User: The target is RPABC3 from Dictyostelia, a subunit shared by RNA polymerases I, II and III. Its site combines strands, hydrophobic patches and charged loops, so a binder has to cover nonpolar surface while satisfying the polar groups around it.

Target sequence: MSAILFEDTFEVKEIDPDGKKFDRVSRFICYGESYEMDLHIDIATHIYPMEHEKFKLVLASSLSLDGTMDISFDSNKPSLADKFDYVMFGKIFKYQKDNSSSKVSIFASFGGLLMLLQGDPRYLPGLELDARIYLLIKKI

Starting minibinder sequence: KVVFFEFPSESFEELFDRFLEVLAELSSSKFSEEVSEIIREIGEAFVDGNEEAYEEALEELEKFR

How does this design meet that problem?

Model: All structures and binding outcomes here are computational estimates, and none has been measured. The 65-residue binder pairs its N-terminal strand with the target strand running from Asp85 to Phe89. Its first helix lies over target Lys91 and Phe93, its second reaches target Phe22, Arg24 and Arg27, and all three helices meet the target loop containing Gly111. Each variant is compared with the baseline, the best design up to that point.

User: What does A24I do in the first helix?

Model: Predicted binding is essentially unchanged, so the baseline stays. Binder Ala24 only grazes target Phe93, whereas isoleucine rests against the ring. Meanwhile, packing is lost between binder Phe5 and target Phe89, and between binder Ser27 and target Lys94, which may offset the gain.

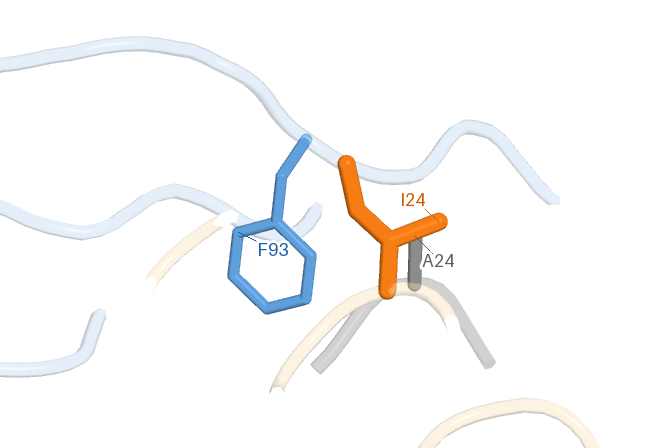
A24I beside target Phe93, with the old side chain in gray, the new one in orange and the target in blue. These views use one predicted model apiece and draw its polar contacts as dashes; the discussion ignores those that don't recur across predictions.

User: And Y54H, in the third helix?

Model: It ranks far worse. Binder Tyr54 hydrogen-bonds to the backbone of target Gly111, and the shorter histidine may be unable to reach it. That is an inference, since the variant cannot be placed reliably on the target.

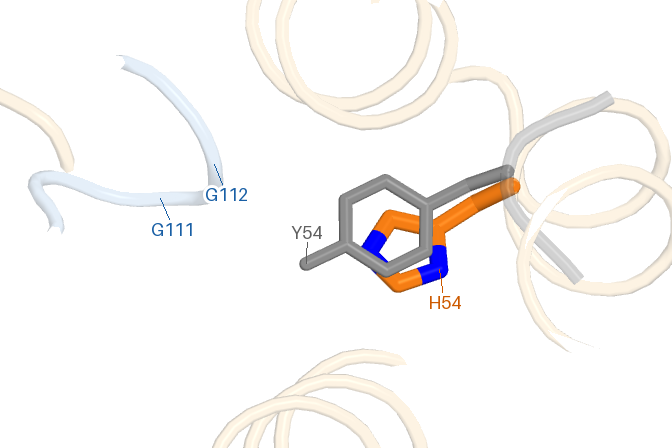
Y54H with target Gly111 and Gly112.

User: How does G43I fare in the second helix?

Model: Predicted binding is reduced. Binder Gly43 lies just within reach of target Val25, Gly112 and Leu113. There is no dependable model of the variant complex, but a bulky side chain probably crowds a spot where the helix passes close to the target.

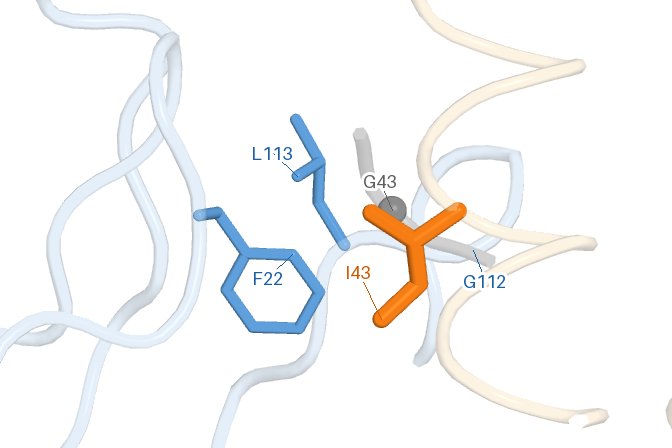
G43I with target Phe22, Gly112 and Leu113.

User: What about K1Y at the N-terminus?

Model: This variant ranks worse. Binder Lys1 hydrogen-bonds to the backbone of target Ala81 and lies against Asp85, while tyrosine only brushes target Phe84 and Asp85. Binder Val2 also loses its backbone bond to Asp85. A flexible, positive side chain may suit this acidic corner better than an aromatic ring.

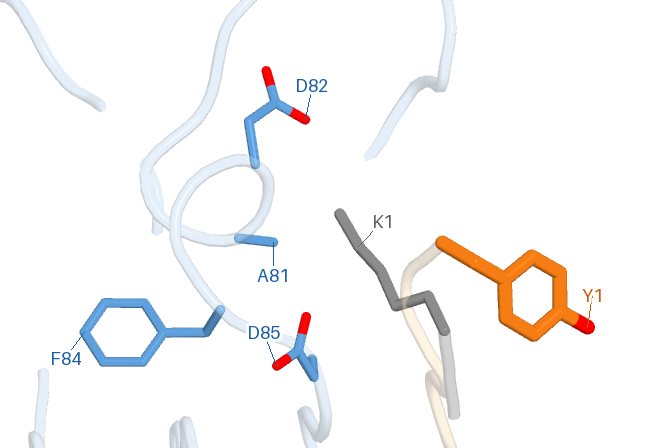
K1Y with target Ala81, Asp82, Phe84 and Asp85.

User: What happens with L23Y in the first helix?

Model: Predicted binding is greatly reduced. Binder Leu23 makes a hydrophobic contact with target Phe93. Tyrosine is longer, more rigid and polar at its tip, so it may not fit the same space, though the variant's placement is too uncertain to show a clash.

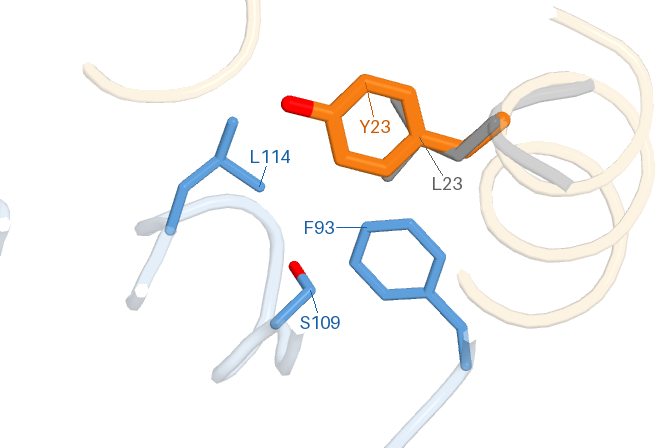
L23Y laid onto the baseline pose, with target Phe93, Ser109 and Leu114.

User: And R40I in the second helix?

Model: That ranks far worse. Binder Arg40 forms a salt bridge with target Asp16, hydrogen-bonds to the Val25 backbone and lies along Phe22 and Arg27, despite the latter's like charge. No trustworthy pose emerges with isoleucine. A branched, wholly nonpolar side chain plausibly sits badly among these charged groups.

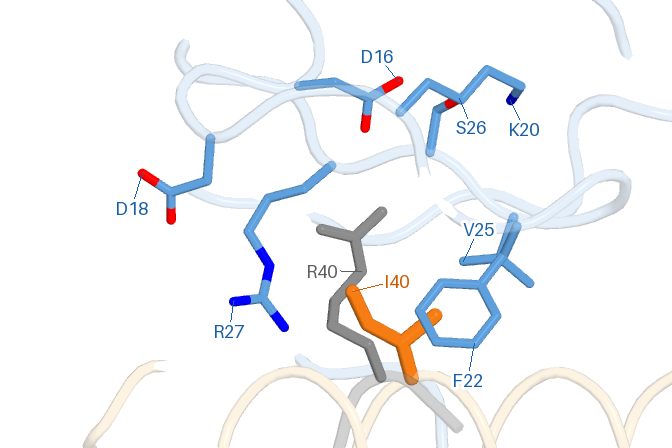
R40I with target Asp16, Phe22, Val25 and Arg27.

User: Farther along that helix, what does V47M do?

Model: It reduces predicted binding. Binder Val47 nestles among target Arg24, Val25, Ala44, His46 and Leu113, and methionine keeps all but His46. The binder strand also shifts: Val3 takes over from Val2 against target Ile47 and Tyr86, and binder Lys1 loses its bond to target Ala81. The longer side chain may disturb how the binder seats.

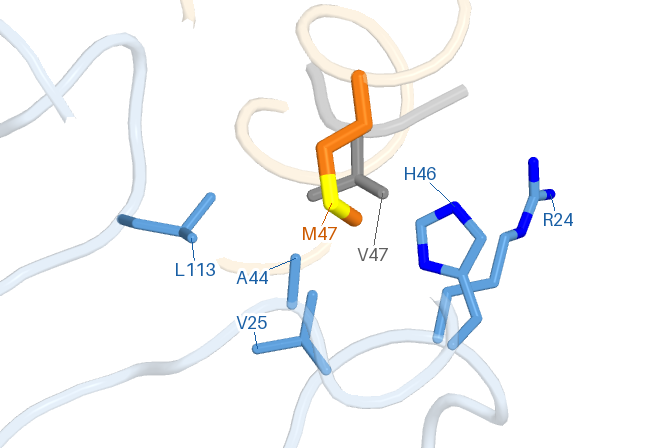
V47M with target Arg24, Val25, Ala44, His46 and Leu113.

User: How about F16I in the first helix?

Model: The ranking is about the same, and the mutation is not kept. Binder Phe16 covers target Ser109 and Gly111, while isoleucine reaches only Gly111. Elsewhere, binder Phe4 gains target Ile47, and binder Ser27 stops packing against target Lys94. A smaller hydrophobic residue seems adequate here.

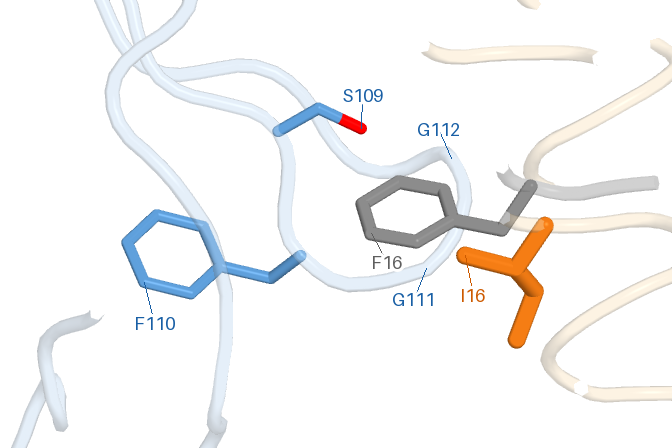
F16I with target Ser109, Phe110, Gly111 and Gly112.

User: What comes of E44I in the second helix?

Model: Predicted binding holds about level, leaving the starting design as the baseline. Binder Glu44 hydrogen-bonds to the backbone of target Asp23, Arg24 and Val25. Isoleucine gives up those bonds but still touches target Phe22 and Val25. Taking a carboxylate out of water is costly, so the bonds may bring little net benefit.

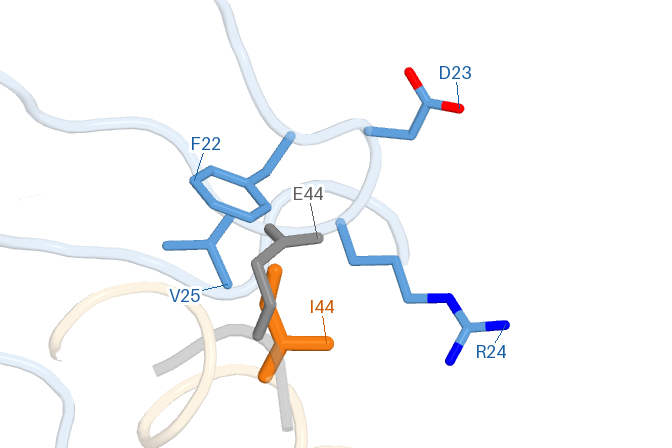
E44I with target Phe22, Asp23, Arg24 and Val25.

User: What about F4G+E6Q+L20F+E37D, spanning the strand, the loop after it and two helices?

Model: The combination ranks far worse and has no reliable pose. In the baseline, binder Phe4 lies on target Ala44, Tyr86 and Met88 while its backbone pairs with Val87 and Phe89. Binder Glu6, Leu20 and Glu37 meet target Phe73, Lys91 and Lys20, respectively. Glycine removes the ring and tends to loosen a strand, making F4G a reasonable suspect, but its effect cannot be separated from the others.

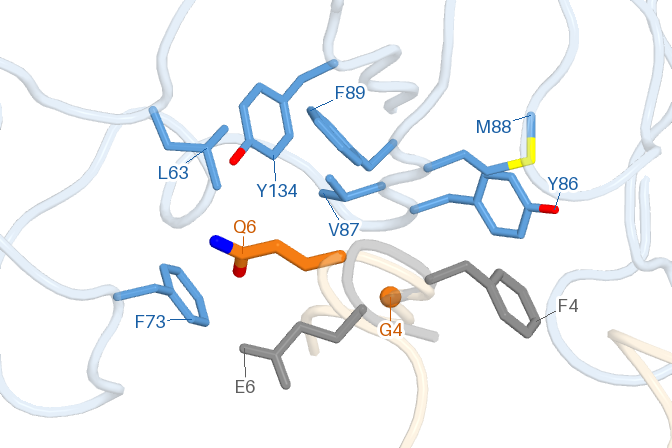
F4G+E6Q with target Phe73, Tyr86, Val87, Met88 and Phe89.

User: And S36E in the second helix?

Model: Predicted binding is improved, and this becomes the baseline. Binder Ser36 has no consistent partner, whereas glutamate reaches target Arg27 and forms a salt bridge. The negative charge may also ease repulsion between that arginine and binder Arg40. On the strand, binder Phe5 trades target Phe89 for Ala81.

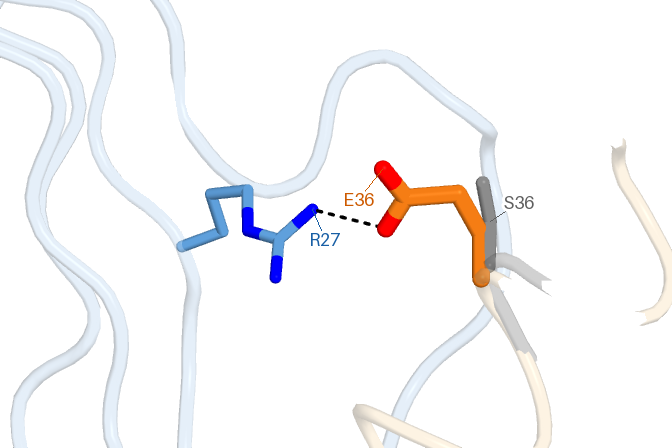
S36E with target Arg27.

User: What does F5L do in the strand?

Model: It ranks better and is carried forward with S36E. Binder Phe5 touches target Leu63, Ala81, Val87 and Tyr134. Leucine instead faces target Ala44 and Met88, with its backbone bonded to Val87. Binder Val3 also takes over the contacts of Val2 with target Ile47, Asp85 and Tyr86. The strand appears to slide by one residue, so the gain may reflect the new pairing as much as the leucine itself.

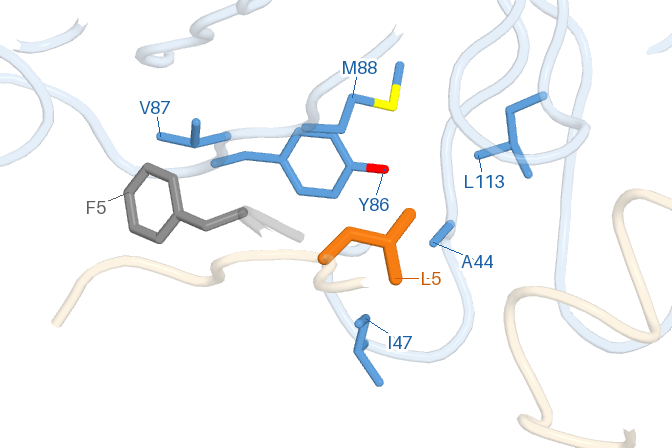
F5L with the old binder laid onto the new pose, showing target Ala44, Ile47, Tyr86, Val87 and Met88.

User: How does V2R+A24K+R40Q+E44I fare, across the N-terminal loop and the first two helices?

Model: Together they improve predicted binding, and all four join the baseline. Where binder Val2 makes only glancing contact, arginine bonds to the backbone of target Ala81 and Phe84 and forms a salt bridge with Asp82. Binder Lys24 lies along target Phe93, which alanine scarcely reaches, and pairs with Asp130. Binder Gln40 and Ile44 keep contact with target Phe22 but give up, respectively, the Asp16 salt bridge and the bonds to the target backbone. Elsewhere, binder Leu5 gains a backbone bond to target Phe89, and binder Glu13 pairs with target Arg132.

The new charge pairs may outweigh the losses, but no single mutation can be credited. E44I alone is neutral in the starting design, and position 40 evidently need not be arginine here, perhaps because glutamine is still polar and flexible.

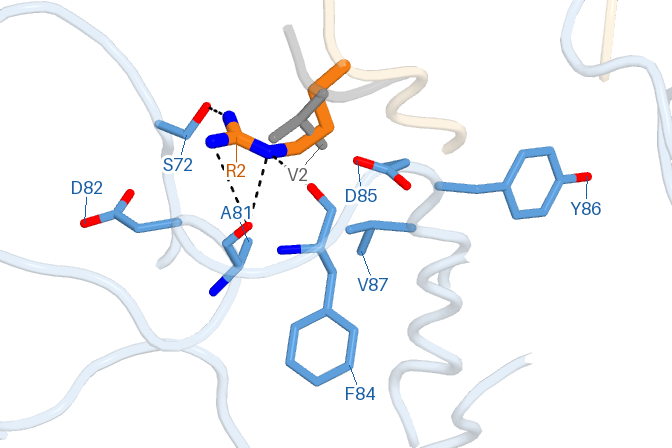
V2R with target Ala81, Asp82, Phe84 and Asp85.

User: What about G43K in the second helix?

Model: It ranks worse. Binder Gly43 has only faint contacts, while lysine forms a salt bridge with target Asp42 and leans on Gly112 and Leu113. However, it brings positive charge near target Arg27, whose bridge to binder Glu36 disappears, and binder Ile39 loses target Leu114. Since isoleucine also ranks worse here, limited room is a plausible shared cause.

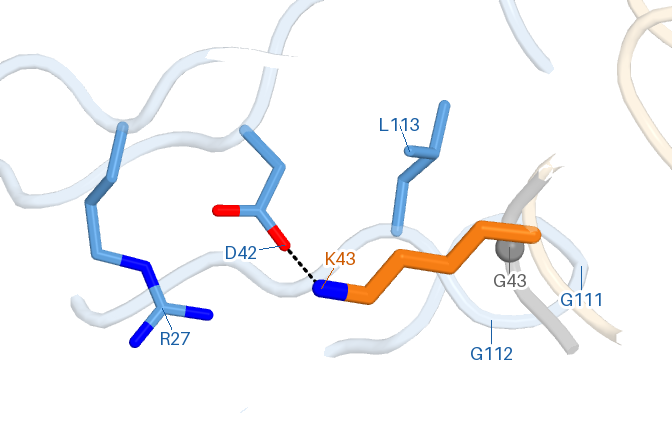
G43K with target Arg27, Asp42, Gly112 and Leu113.

User: And V3M in the strand?

Model: Predicted binding is reduced. Binder Val3 sits against target Ile47 and Tyr86. Methionine keeps Ile47 and the backbone bonds to target Asp85 and Val87 but loses Tyr86, although binder Phe4 gains target Tyr134. Valine's compact, branched shape favors strands and probably fills this spot better.

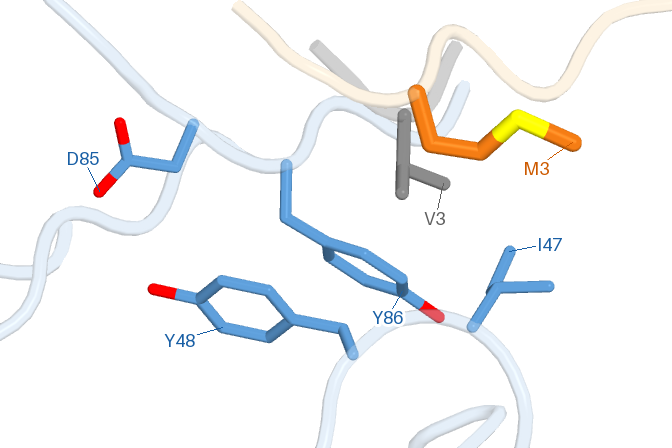
V3M with target Ile47, Tyr48, Asp85 and Tyr86.

User: What happens with L5S+D17S+E36A+F46L, in the strand and the first two helices?

Model: Predicted binding is sharply reduced, and the binder's position becomes uncertain. In the baseline, binder Leu5 covers target Tyr86 and Met88, and binder Phe46 covers target Phe110 and Gly111. Binder Asp17 and Glu36 pair with target Lys91 and Arg27. Removing both charges while shrinking both hydrophobic side chains probably erodes several patches at once, in unknown proportions.

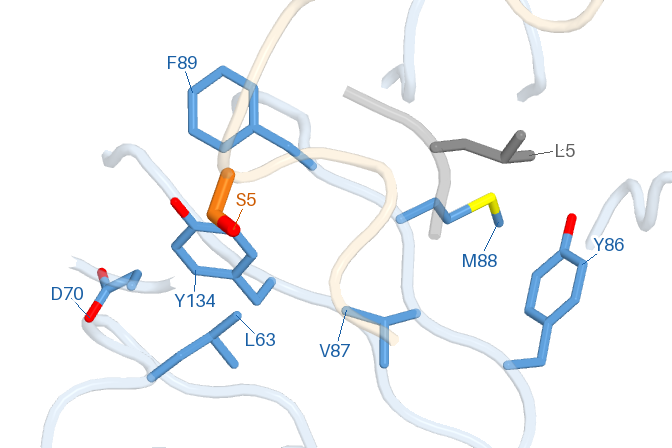
L5S laid onto the baseline pose, with target Tyr86, Val87, Met88 and Phe89.

User: How about F4L+L5I+E13R+E37H, in those same segments?

Model: This variant ranks far worse. Binder Leu4 keeps target Val87 but touches Phe73 in place of Leu63, while binder Ile5 preserves leucine's packing and backbone bonds. Binder His37 settles against target Phe22, which glutamate only skims. Binder Arg13 loses glutamate's salt bridge to target Arg132. Also gone are binder Asp17's bridge to target Lys91 and the contacts of binder Phe7 and Phe16 with target Gly111 and Ser109, respectively. Charge reversal may unsettle the first helix, but no variant isolates it.

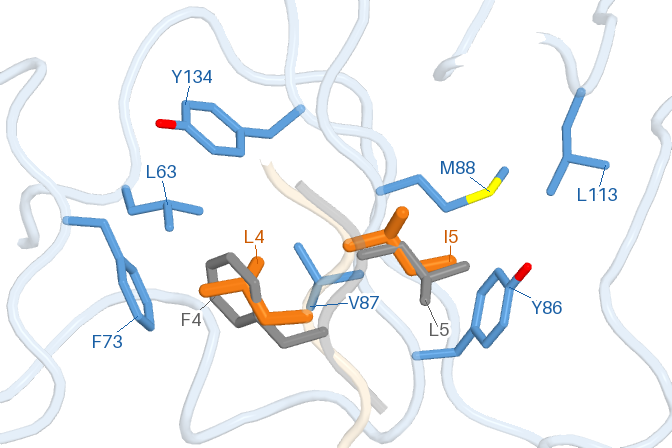
F4L+L5I with target Leu63, Phe73, Tyr86, Val87 and Met88.

User: Which design ranks best overall?

Model: The one carrying V2R+F5L+A24K+S36E+R40Q+E44I. It ranks far better than the start, and its interface is predicted with confidence.

Final sequence: KRVFLEFPSESFEELFDRFLEVLKELSSSKFSEEVEEIIQEIGIAFVDGNEEAYEEALEELEKFR

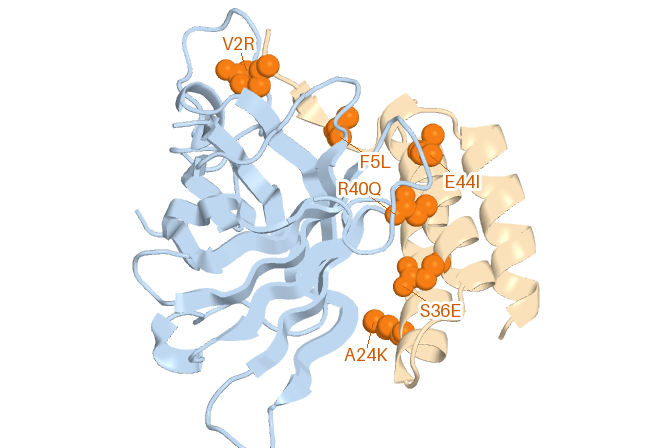
The final complex, with the target in pale blue, the binder in pale orange and side chains that differ from the start as orange spheres.

User: What does this target want from a binder?

Model: The predictions favor a binder strand paired with target Asp85, Val87 and Phe89, with compact Val3 on target Ile47 and Tyr86, Phe4 on target Leu63, and Leu5 on target Met88. They also favor hydrophobic cover from the helices: binder Leu23 on target Phe93, a small Val47 by target Ala44, and aromatic residues around the target's Gly111 loop, where binder Tyr54 reaches the backbone. Binder positions 16 and 44 tolerate isoleucine.

Around that core, the models favor complementary charges. The clearest case is binder Glu36 opposite target Arg27. Binder Arg2, Glu13, Asp17 and Lys24 pair with target Asp82, Arg132, Lys91 and Asp130, respectively, though their support comes only from combined mutations.

The predictions argue against bulk at binder position 43, tyrosine at 1 or 23, methionine at 3 or 47, isoleucine at 40 and histidine at 54. A new contact appears most useful when it fits the available space and spares the neighboring charge pairs.